Scientist: The target is the bacterial crossover junction endodeoxyribonuclease RuvC.

Target sequence: MRILGIDPGTATLGYGLVENGKMLDYGVITTDKVNSEEDRLLSIFRGLEEIMHKYNPDEVAVEKLFFSKNIKTAITVSQARGVSLLVAAKHGKKVFGYTPLQVKQGIASSGTATKKDVQFMVKMILGLDKIPKPDDAADALAIAIVHCNYRSNNIALEL

Starting minibinder: DEKERFKRFAKRMVKKFRKALKEYRELVKNGDFDEDDDKFVKDMEKFLDSMDSDDDDDDEGYNRRNLRRLYRGFVRLRQILRRLRERRRNQ

Folding the sequences together gives this model.
């Protein structure tokens, strides 16, 4: 089973592909701050379309929104997440959501784990030589790994 | 220090794993267990004992290969526990 993990954002969207415990690919989609909001969302859409065509994942895992004091950040994350859901639906893929707490608990066995702890465990679990960079890509891989574990336990929550 | 971070993770994983093994033993104490699951659990108990010998000064048991084995073993043990908890609820 091939899983696409997504860490949504309008400036930078992280993605990671995992299949049978192996990393297939990871990276980010970045947008230009000088472009309009709608053109930045279009860039995210097109980048995700390319990933869907290239890898044709079986399922998509996205980080669940968590309430933030920064309303502007929450809005931009929600917009990027919305585009991600749209692309997945267009390709007939089921989408699953995981909270930051679920990711920390699933990857680092601790709800109080730091981002560095999570990224270290991504490297270890996937057998990588280096911690994936940038951080958004490592976070997306973590989301994909957690989905693999939850899917195996029959506790994955379809959005 | 990456070596110290690794060791802390490994020790935390062992602790959580031993807790889960205790729950497994409690759930199967009435003799109702799957032979393949029990073989896996016994193998993991031996692995943990050999790795976490009561001497904390030995770093040989805390390496990347063993941490990955702990992680994958823990995922499988959680699956076993979920099946056993569901079975008990249905009895």
């Amino acid at each position: 089973m091939r899983i696409l993990g997504i860490d949504p954002g309008t400036a930078t969207l992280g993605y990671g592909l995992v299949e049978n415990g192996k990393m297939l690919d990871y990276g980010v989609i970045t947008t230009d701050k000088v472009n309009s909001e709608e053109d930045r969302l279009l860039s995210i859409f097109r980048g995700l379309e390319e990933i869907m065509h290239k890898y044709n994942p079986d399922e998509v895992a996205v980080e669940k929104l968590f309430f933030s004091k920064n309303i502007k950040t929450a809005i931009t994350v929600s917009q990027a997440r919305g585009v991600s859901l749209l692309v997945a639906a267009k390709h007939g893929k089921k989408v699953f959501g995981y909270t930051p707490l679920q990711v920390k608990q699933g990857i680092a066995s601790s709800g109080t784990a730091t981002k560095k702890d999570v990224q270290f465990m991504v490297k270890m679990i996937l057998g990588l030589d280096k911690i994936p960079k940038p951080d958004d890509a490592a976070d997306a891989l973590a989301i994909a790994i957690v989905h693999c574990n939850y899917r195996s336990n029959n506790i994955a929550l379809e959005l | 220090d990456e070596k110290e971070r690794f060791k802390r993770f490994a020790k935390r994983m062992v602790k959580k794993f031993r807790k889960a093994l205790k729950e497994y033993r409690e759930l199967v104490k009435n003799g109702d267990f799957d032979e393949d699951d029990d073989k896996f659990v016994k193998d993991m108990e031996k692995f943990l004992d050999s790795m976490d010998s009561d001497d904390d000064d030995d770093d040989e048991g805390y390496n990347r290969r063993n941490l990955r084995r702990l992680y994958r073993g823990f995922v499988r043990l959680r699956q076993i526990l979920r099946r056993l908890r569901e079975r008990r609820r249905n009895q």

All structures and binding effects here are computed predictions, not laboratory measurements.

What do the binder substitutions R5M and R78K do?

Colleague: Computed binding goes up, and this variant becomes the working design. The starting binder has no reliable placement, but now its Met5, in helix 1, rests against target Phe120. Methionine plausibly suits that aromatic surface better than charged arginine. Binder Lys78, in helix 3, makes no lasting contact, though neither substitution is tested alone.

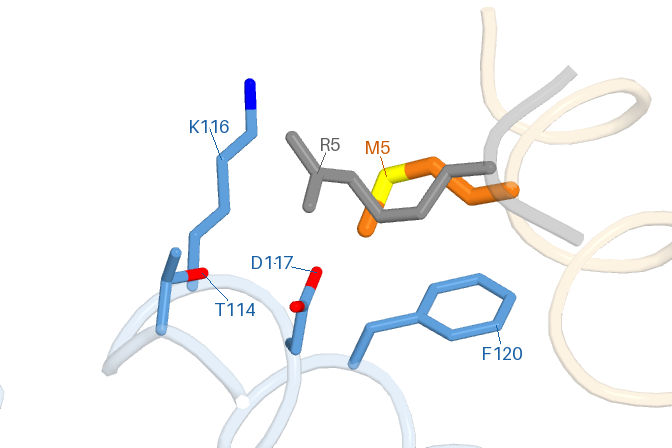
R5M near target Asp117 and Phe120, with the old side chain gray, the new one orange and target residues blue. The close-ups each come from a single predicted structure, whose polar contacts are dashed; the text counts only contacts that most of the models share.

Scientist: What about K16A with R82W?

Colleague: Computed binding holds about level, so neither is kept. Binder Lys16 and Arg82 give up hydrogen bonds to the backbones of target Ser109 and Asn153, respectively. A new salt bridge from binder Arg12 to target Asp117 may compensate.

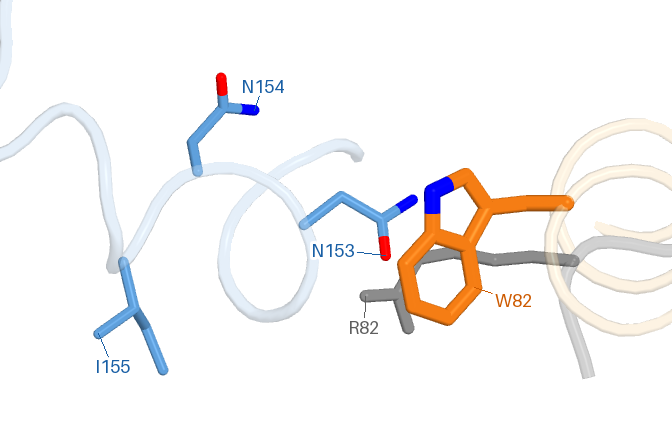
R82W beside target Asn153, Asn154 and Ile155.

Scientist: And D1G, Y71F and Q79P together?

Colleague: Computed binding goes down, and the variant, whose placement is uncertain, is dropped. Binder Tyr71, in helix 3, normally hydrogen-bonds to target Asn149 and the Gly106 backbone, and phenylalanine lacks the necessary hydroxyl. Proline could also distort that helix where binder Gln79 meets target Ser152 and Asn153. Binder Asp1 has no stable contact to lose.

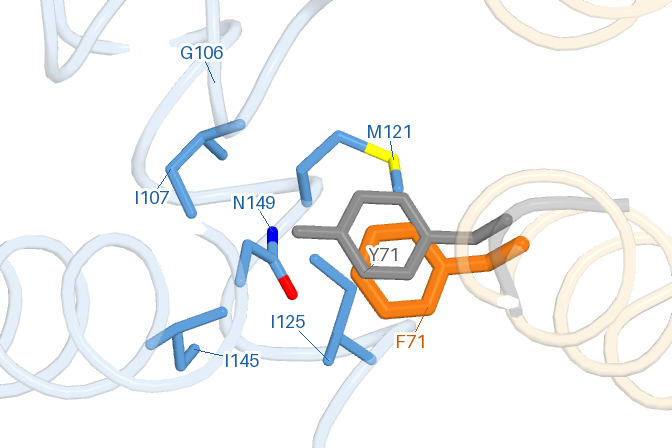
Y71F among target Gly106, Ile125 and Asn149.

Scientist: How do F9H and Q79N fare?

Colleague: Computed binding goes up, and both join the working design. Binder His9 keeps phenylalanine's packing against target Asp117, Phe120 and Met121 while adding a hydrogen bond to Asp117. A polar ring seems suited to this boundary between charged and hydrophobic surface. Binder Asn79 loses contact with target Ser152 but hydrogen-bonds to Asn153, so either substitution could be responsible.

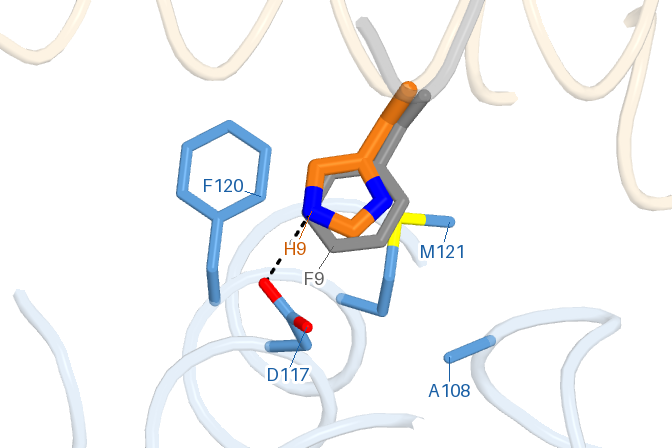
F9H against target Asp117, Phe120 and Met121.

Scientist: What does R8K do alone?

Colleague: It sends computed binding up and is carried forward. Arginine and lysine at this helix 1 position both form a salt bridge with target Asp117, so the contacts don't explain the preference.

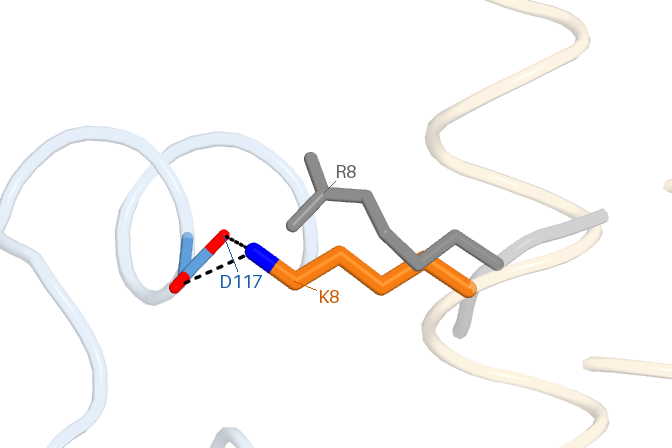
R8K next to target Asp117.

Scientist: Suppose the variant carries L67Y and R72K?

Colleague: Computed binding goes down sharply, with no dependable bound arrangement, and both are discarded. In helix 3, binder Leu67 normally nestles against target Met121 and Met124, while binder Arg72 hydrogen-bonds to the backbone of target Leu159. Tyrosine may fit the methionines poorly, or the shorter lysine may miss that bond.

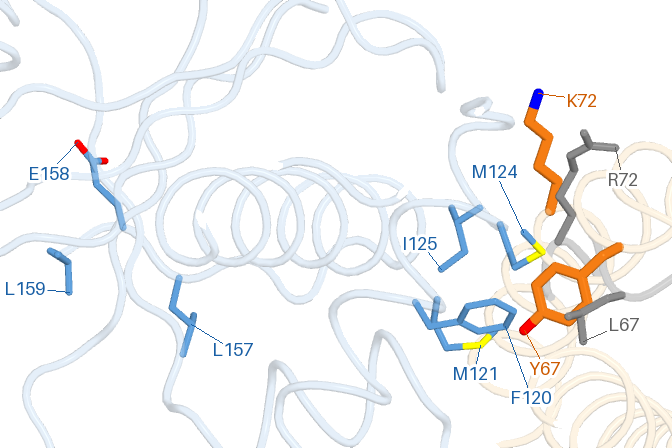
L67Y and R72K with target Met121, Met124 and Leu159.

Scientist: What comes of R12A, S50A and R88L?

Colleague: Computed binding goes far down, so the working design stands. Binder Arg12 loses its hydrogen bond to the target's Ala108 backbone and its packing against Ser109 and Ser110. Binder Phe74 and Arg82 pick up contacts with target Ser109 and Ile155. Binder positions 50 and 88 have no steady partner before or after, though they could affect the fold. The cause remains unresolved.

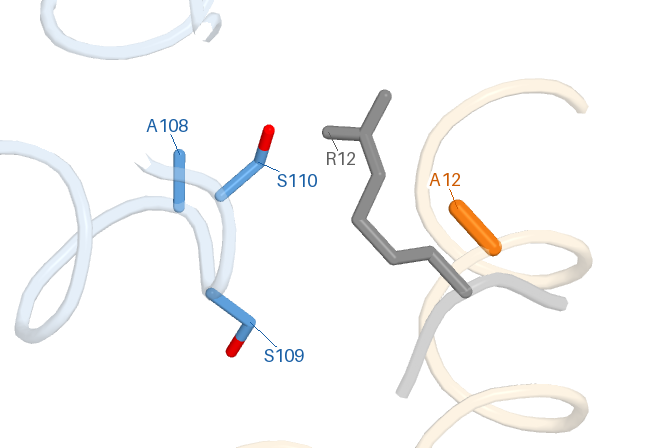
R12A beside target Ala108, Ser109 and Ser110.

Scientist: How about K16E with D38E?

Colleague: Computed binding is essentially unchanged, and neither is adopted. Binder Glu16 only grazes target Ser109, losing lysine's backbone hydrogen bond, and binder Arg12 loses its bond to target Ala108. Position 38, in the binder's helix 2, makes no regular contact. Hydrogen bonds to this stretch of the target appear dispensable.

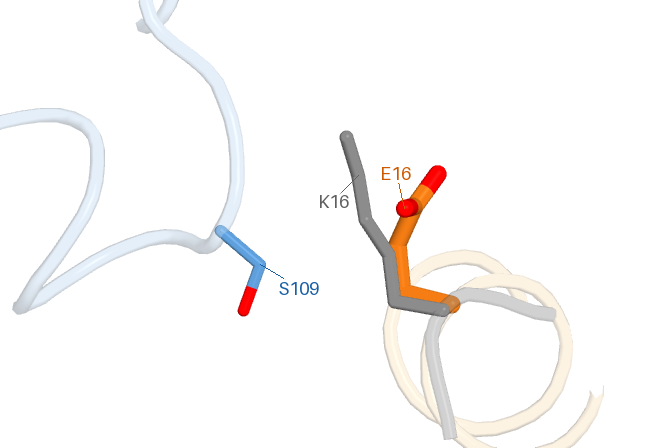
K16E near target Ser109.

Scientist: And F6I with R12A?

Colleague: Up goes computed binding, and the working design takes both. Binder Ile6 covers target Phe120 and Met124 as phenylalanine does, while binder Ala12 gives up arginine's contacts. Elsewhere, binder Glu2 gains packing against target Phe120, binder Asn79 recovers a lapsed hydrogen bond to target Asn153, and binder Arg82 meets target Ile155. Smaller side chains may let helix 1 settle differently. R12A is evidently tolerable here, so its partners may account for the earlier drop.

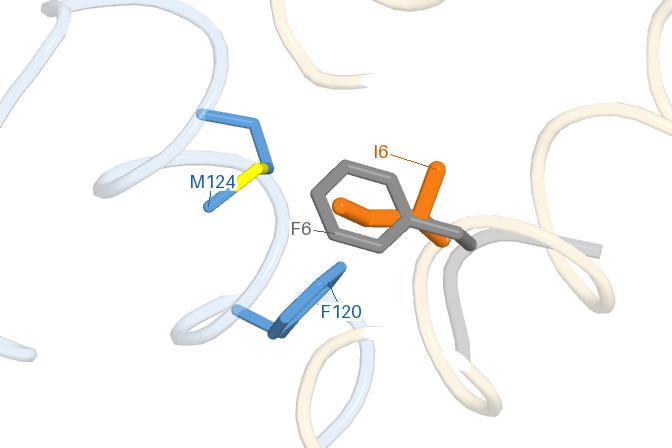
F6I against target Phe120 and Met124.

Scientist: What happens with I6V?

Colleague: Computed binding goes down, so the binder keeps Ile6. Valine, one carbon smaller, still touches target Phe120 but no longer reaches Met124, and binder Asn79 loses its bond to target Asn153. This isolated substitution suggests the position needs enough length to span both hydrophobic residues.

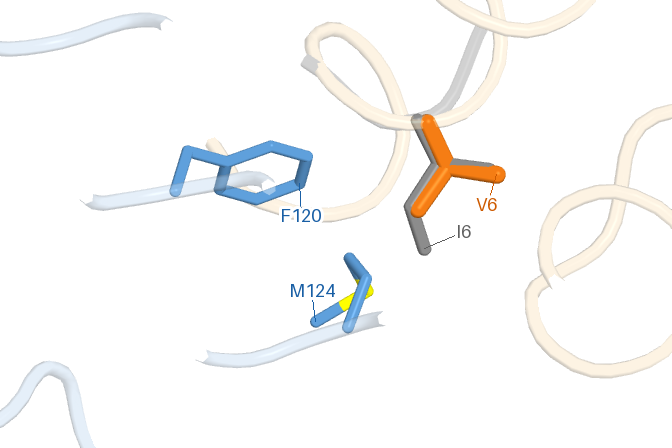
I6V with target Phe120 and Met124.

Scientist: What is the effect of E2K and V75I?

Colleague: Computed binding goes down steeply, and the variant, which cannot be placed reliably, is set aside. Binder Glu2 normally lies against target Phe120 and forms a salt bridge with Lys123, so lysine could turn attraction into repulsion. Isoleucine might also crowd the spot where binder Val75 meets target Asn149.

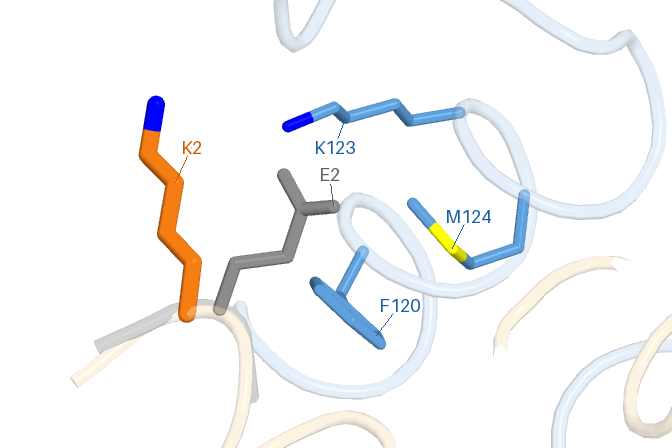
E2K near target Phe120, Lys123 and Met124, with the variant laid onto the earlier design's pose.

Scientist: And R82P by itself?

Colleague: Computed binding stays about where it is, and the binder retains Arg82. Proline gives up packing against target Ile155 and merely brushes Asn153, which loses its hydrogen bond from binder Asn79. These contacts late in helix 3 seem to contribute little.

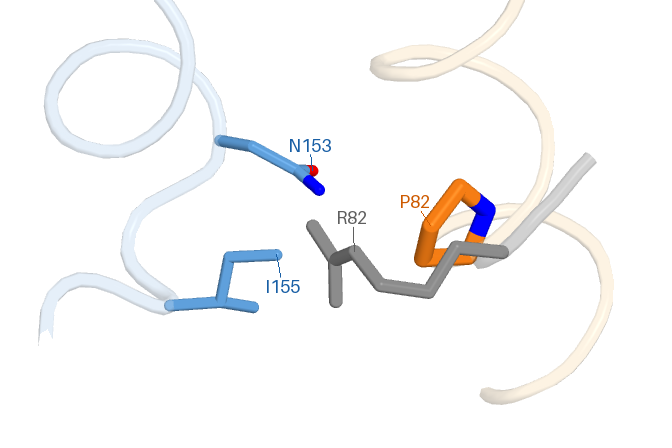
R82P beside target Asn153 and Ile155.

Scientist: What about E2L with Y71R?

Colleague: They drive computed binding far down, leaving no trustworthy placement, and neither is kept. Leucine cannot form binder Glu2's salt bridge with target Lys123. Flexible, charged arginine probably cannot replace binder Tyr71, which lies against target Ile107 and Ile125 while hydrogen-bonding to Gly106 and Asn149. Either loss could matter.

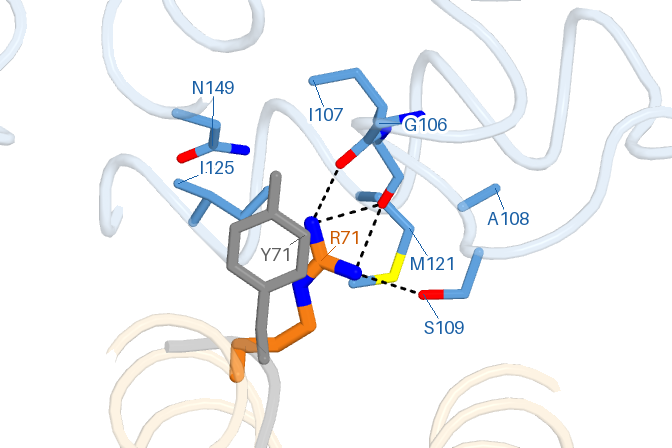
Y71R among target Gly106, Ile107, Ile125 and Asn149.

Scientist: How does a variant with K16E, E26R and L84S do?

Colleague: Its computed binding goes up, making it the working design. Binder Glu16 loses lysine's hydrogen bond to target Ser109, and binder positions 26 and 84 have no persistent contact either way. Meanwhile, binder Asn79 gains a hydrogen bond to the backbone of target Asn149, and binder Arg82 shifts from target Ile155 to Tyr150. The benefit may be indirect, and no single substitution can be credited.

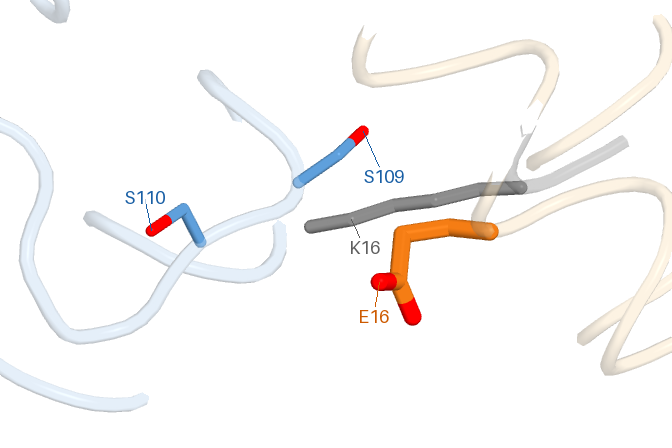
K16E near target Ser109 and Ser110.

Scientist: What if L67Y comes with F74S?

Colleague: Computed binding goes down a long way, and both are rejected. Binder Tyr67 still touches target Met121 and Met124, and binder position 74 only skims target Ser109 with either residue. Despite some new contacts, the binder's Glu2, Tyr71 and Asn79 lose interactions with target Met124, Ile107 and Asn149, respectively. The larger ring may displace the binder, though F74S could contribute too.

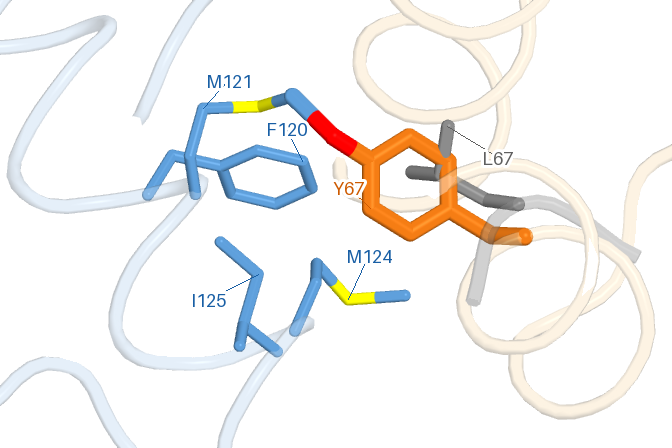
L67Y against target Met121 and Met124.

Scientist: And I6M with K8M?

Colleague: With that pair, computed binding goes down, so the working design is unchanged. Binder Met6 still covers target Phe120 and Met124, but binder Met8 hardly reaches target Asp117 and cannot form lysine's salt bridge. The missing charge pair is a plausible cause, though it isn't isolated.

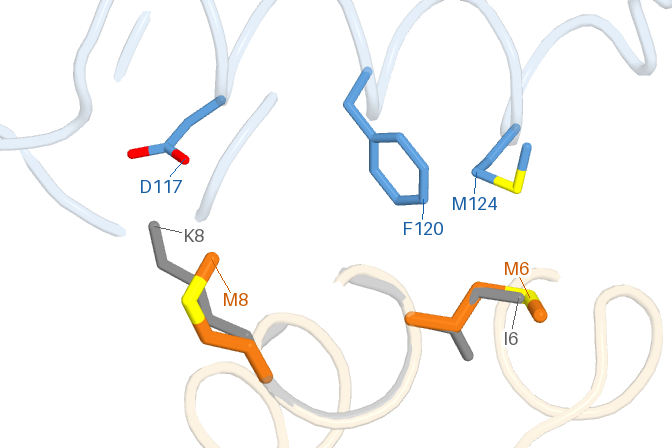
I6M and K8M with target Asp117, Phe120 and Met124.

Scientist: What do E16M and L67F give?

Colleague: Computed binding goes down heavily, and neither is retained. Binder position 16 loses only a glancing touch with target Ser109. Binder Phe67 keeps contact with target Met121 and Met124, and binder Tyr71 now reaches that Met121, but the binder's Glu2 and Ile6 come away from target Met124 and Phe120, respectively. Every variant with an aromatic ring at binder position 67 fares far worse, suggesting a shape mismatch, although each carries another substitution.

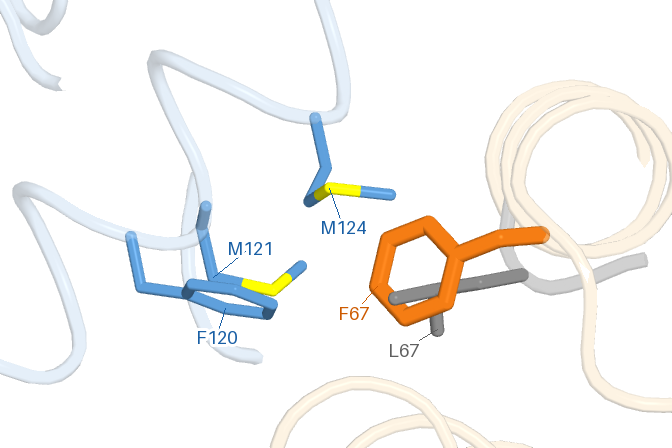
L67F beside target Phe120, Met121 and Met124.

Scientist: Which design is best overall?

Colleague: The working design, carrying R5M, F6I, R8K, F9H, R12A, K16E, E26R, R78K, Q79N and L84S. Its computed binding is far above the start's, and its interface is confidently predicted.

Final sequence: DEKEMIKKHAKAMVKEFRKALKEYRRLVKNGDFDEDDDKFVKDMEKFLDSMDSDDDDDDEGYNRRNLRRLYRGFVRLKNILRRSRERRRNQ

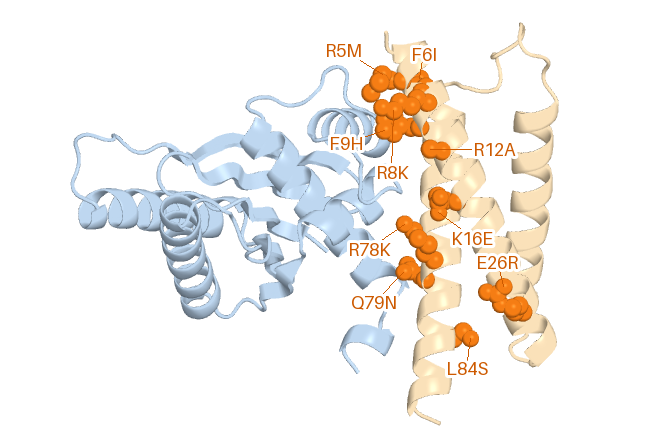
The whole final complex, with the target pale blue, the binder pale orange and side chains that differ from the start as orange spheres.

Scientist: So what does this target want from a binder?

Colleague: The predictions favor covering target Phe120, Met121 and Met124 with nonaromatic hydrophobic side chains: the binder's Met5 and Ile6 in helix 1, and Leu67 in helix 3. Complementary charges flank that patch, with binder Glu2 facing target Lys123 and binder Lys8 facing target Asp117, while binder His9 supplies a polar ring at its edge.

Along helix 3, they favor binder Tyr71, with a ring for target Ile107 and Ile125 and a hydroxyl for Gly106 and Asn149. The binder's Arg64, Arg68 and Asn79 donate hydrogen bonds to the target backbone at Leu128, Met124 and Asn149, respectively. Binder positions 16 and 82 appear more forgiving.

The clearest thing to avoid is shortening binder Ile6 to valine. From combined substitutions, the predictions also disfavor aromatic rings at binder position 67, replacing Tyr71, and removing or reversing the charge of Glu2 or neutralizing Lys8.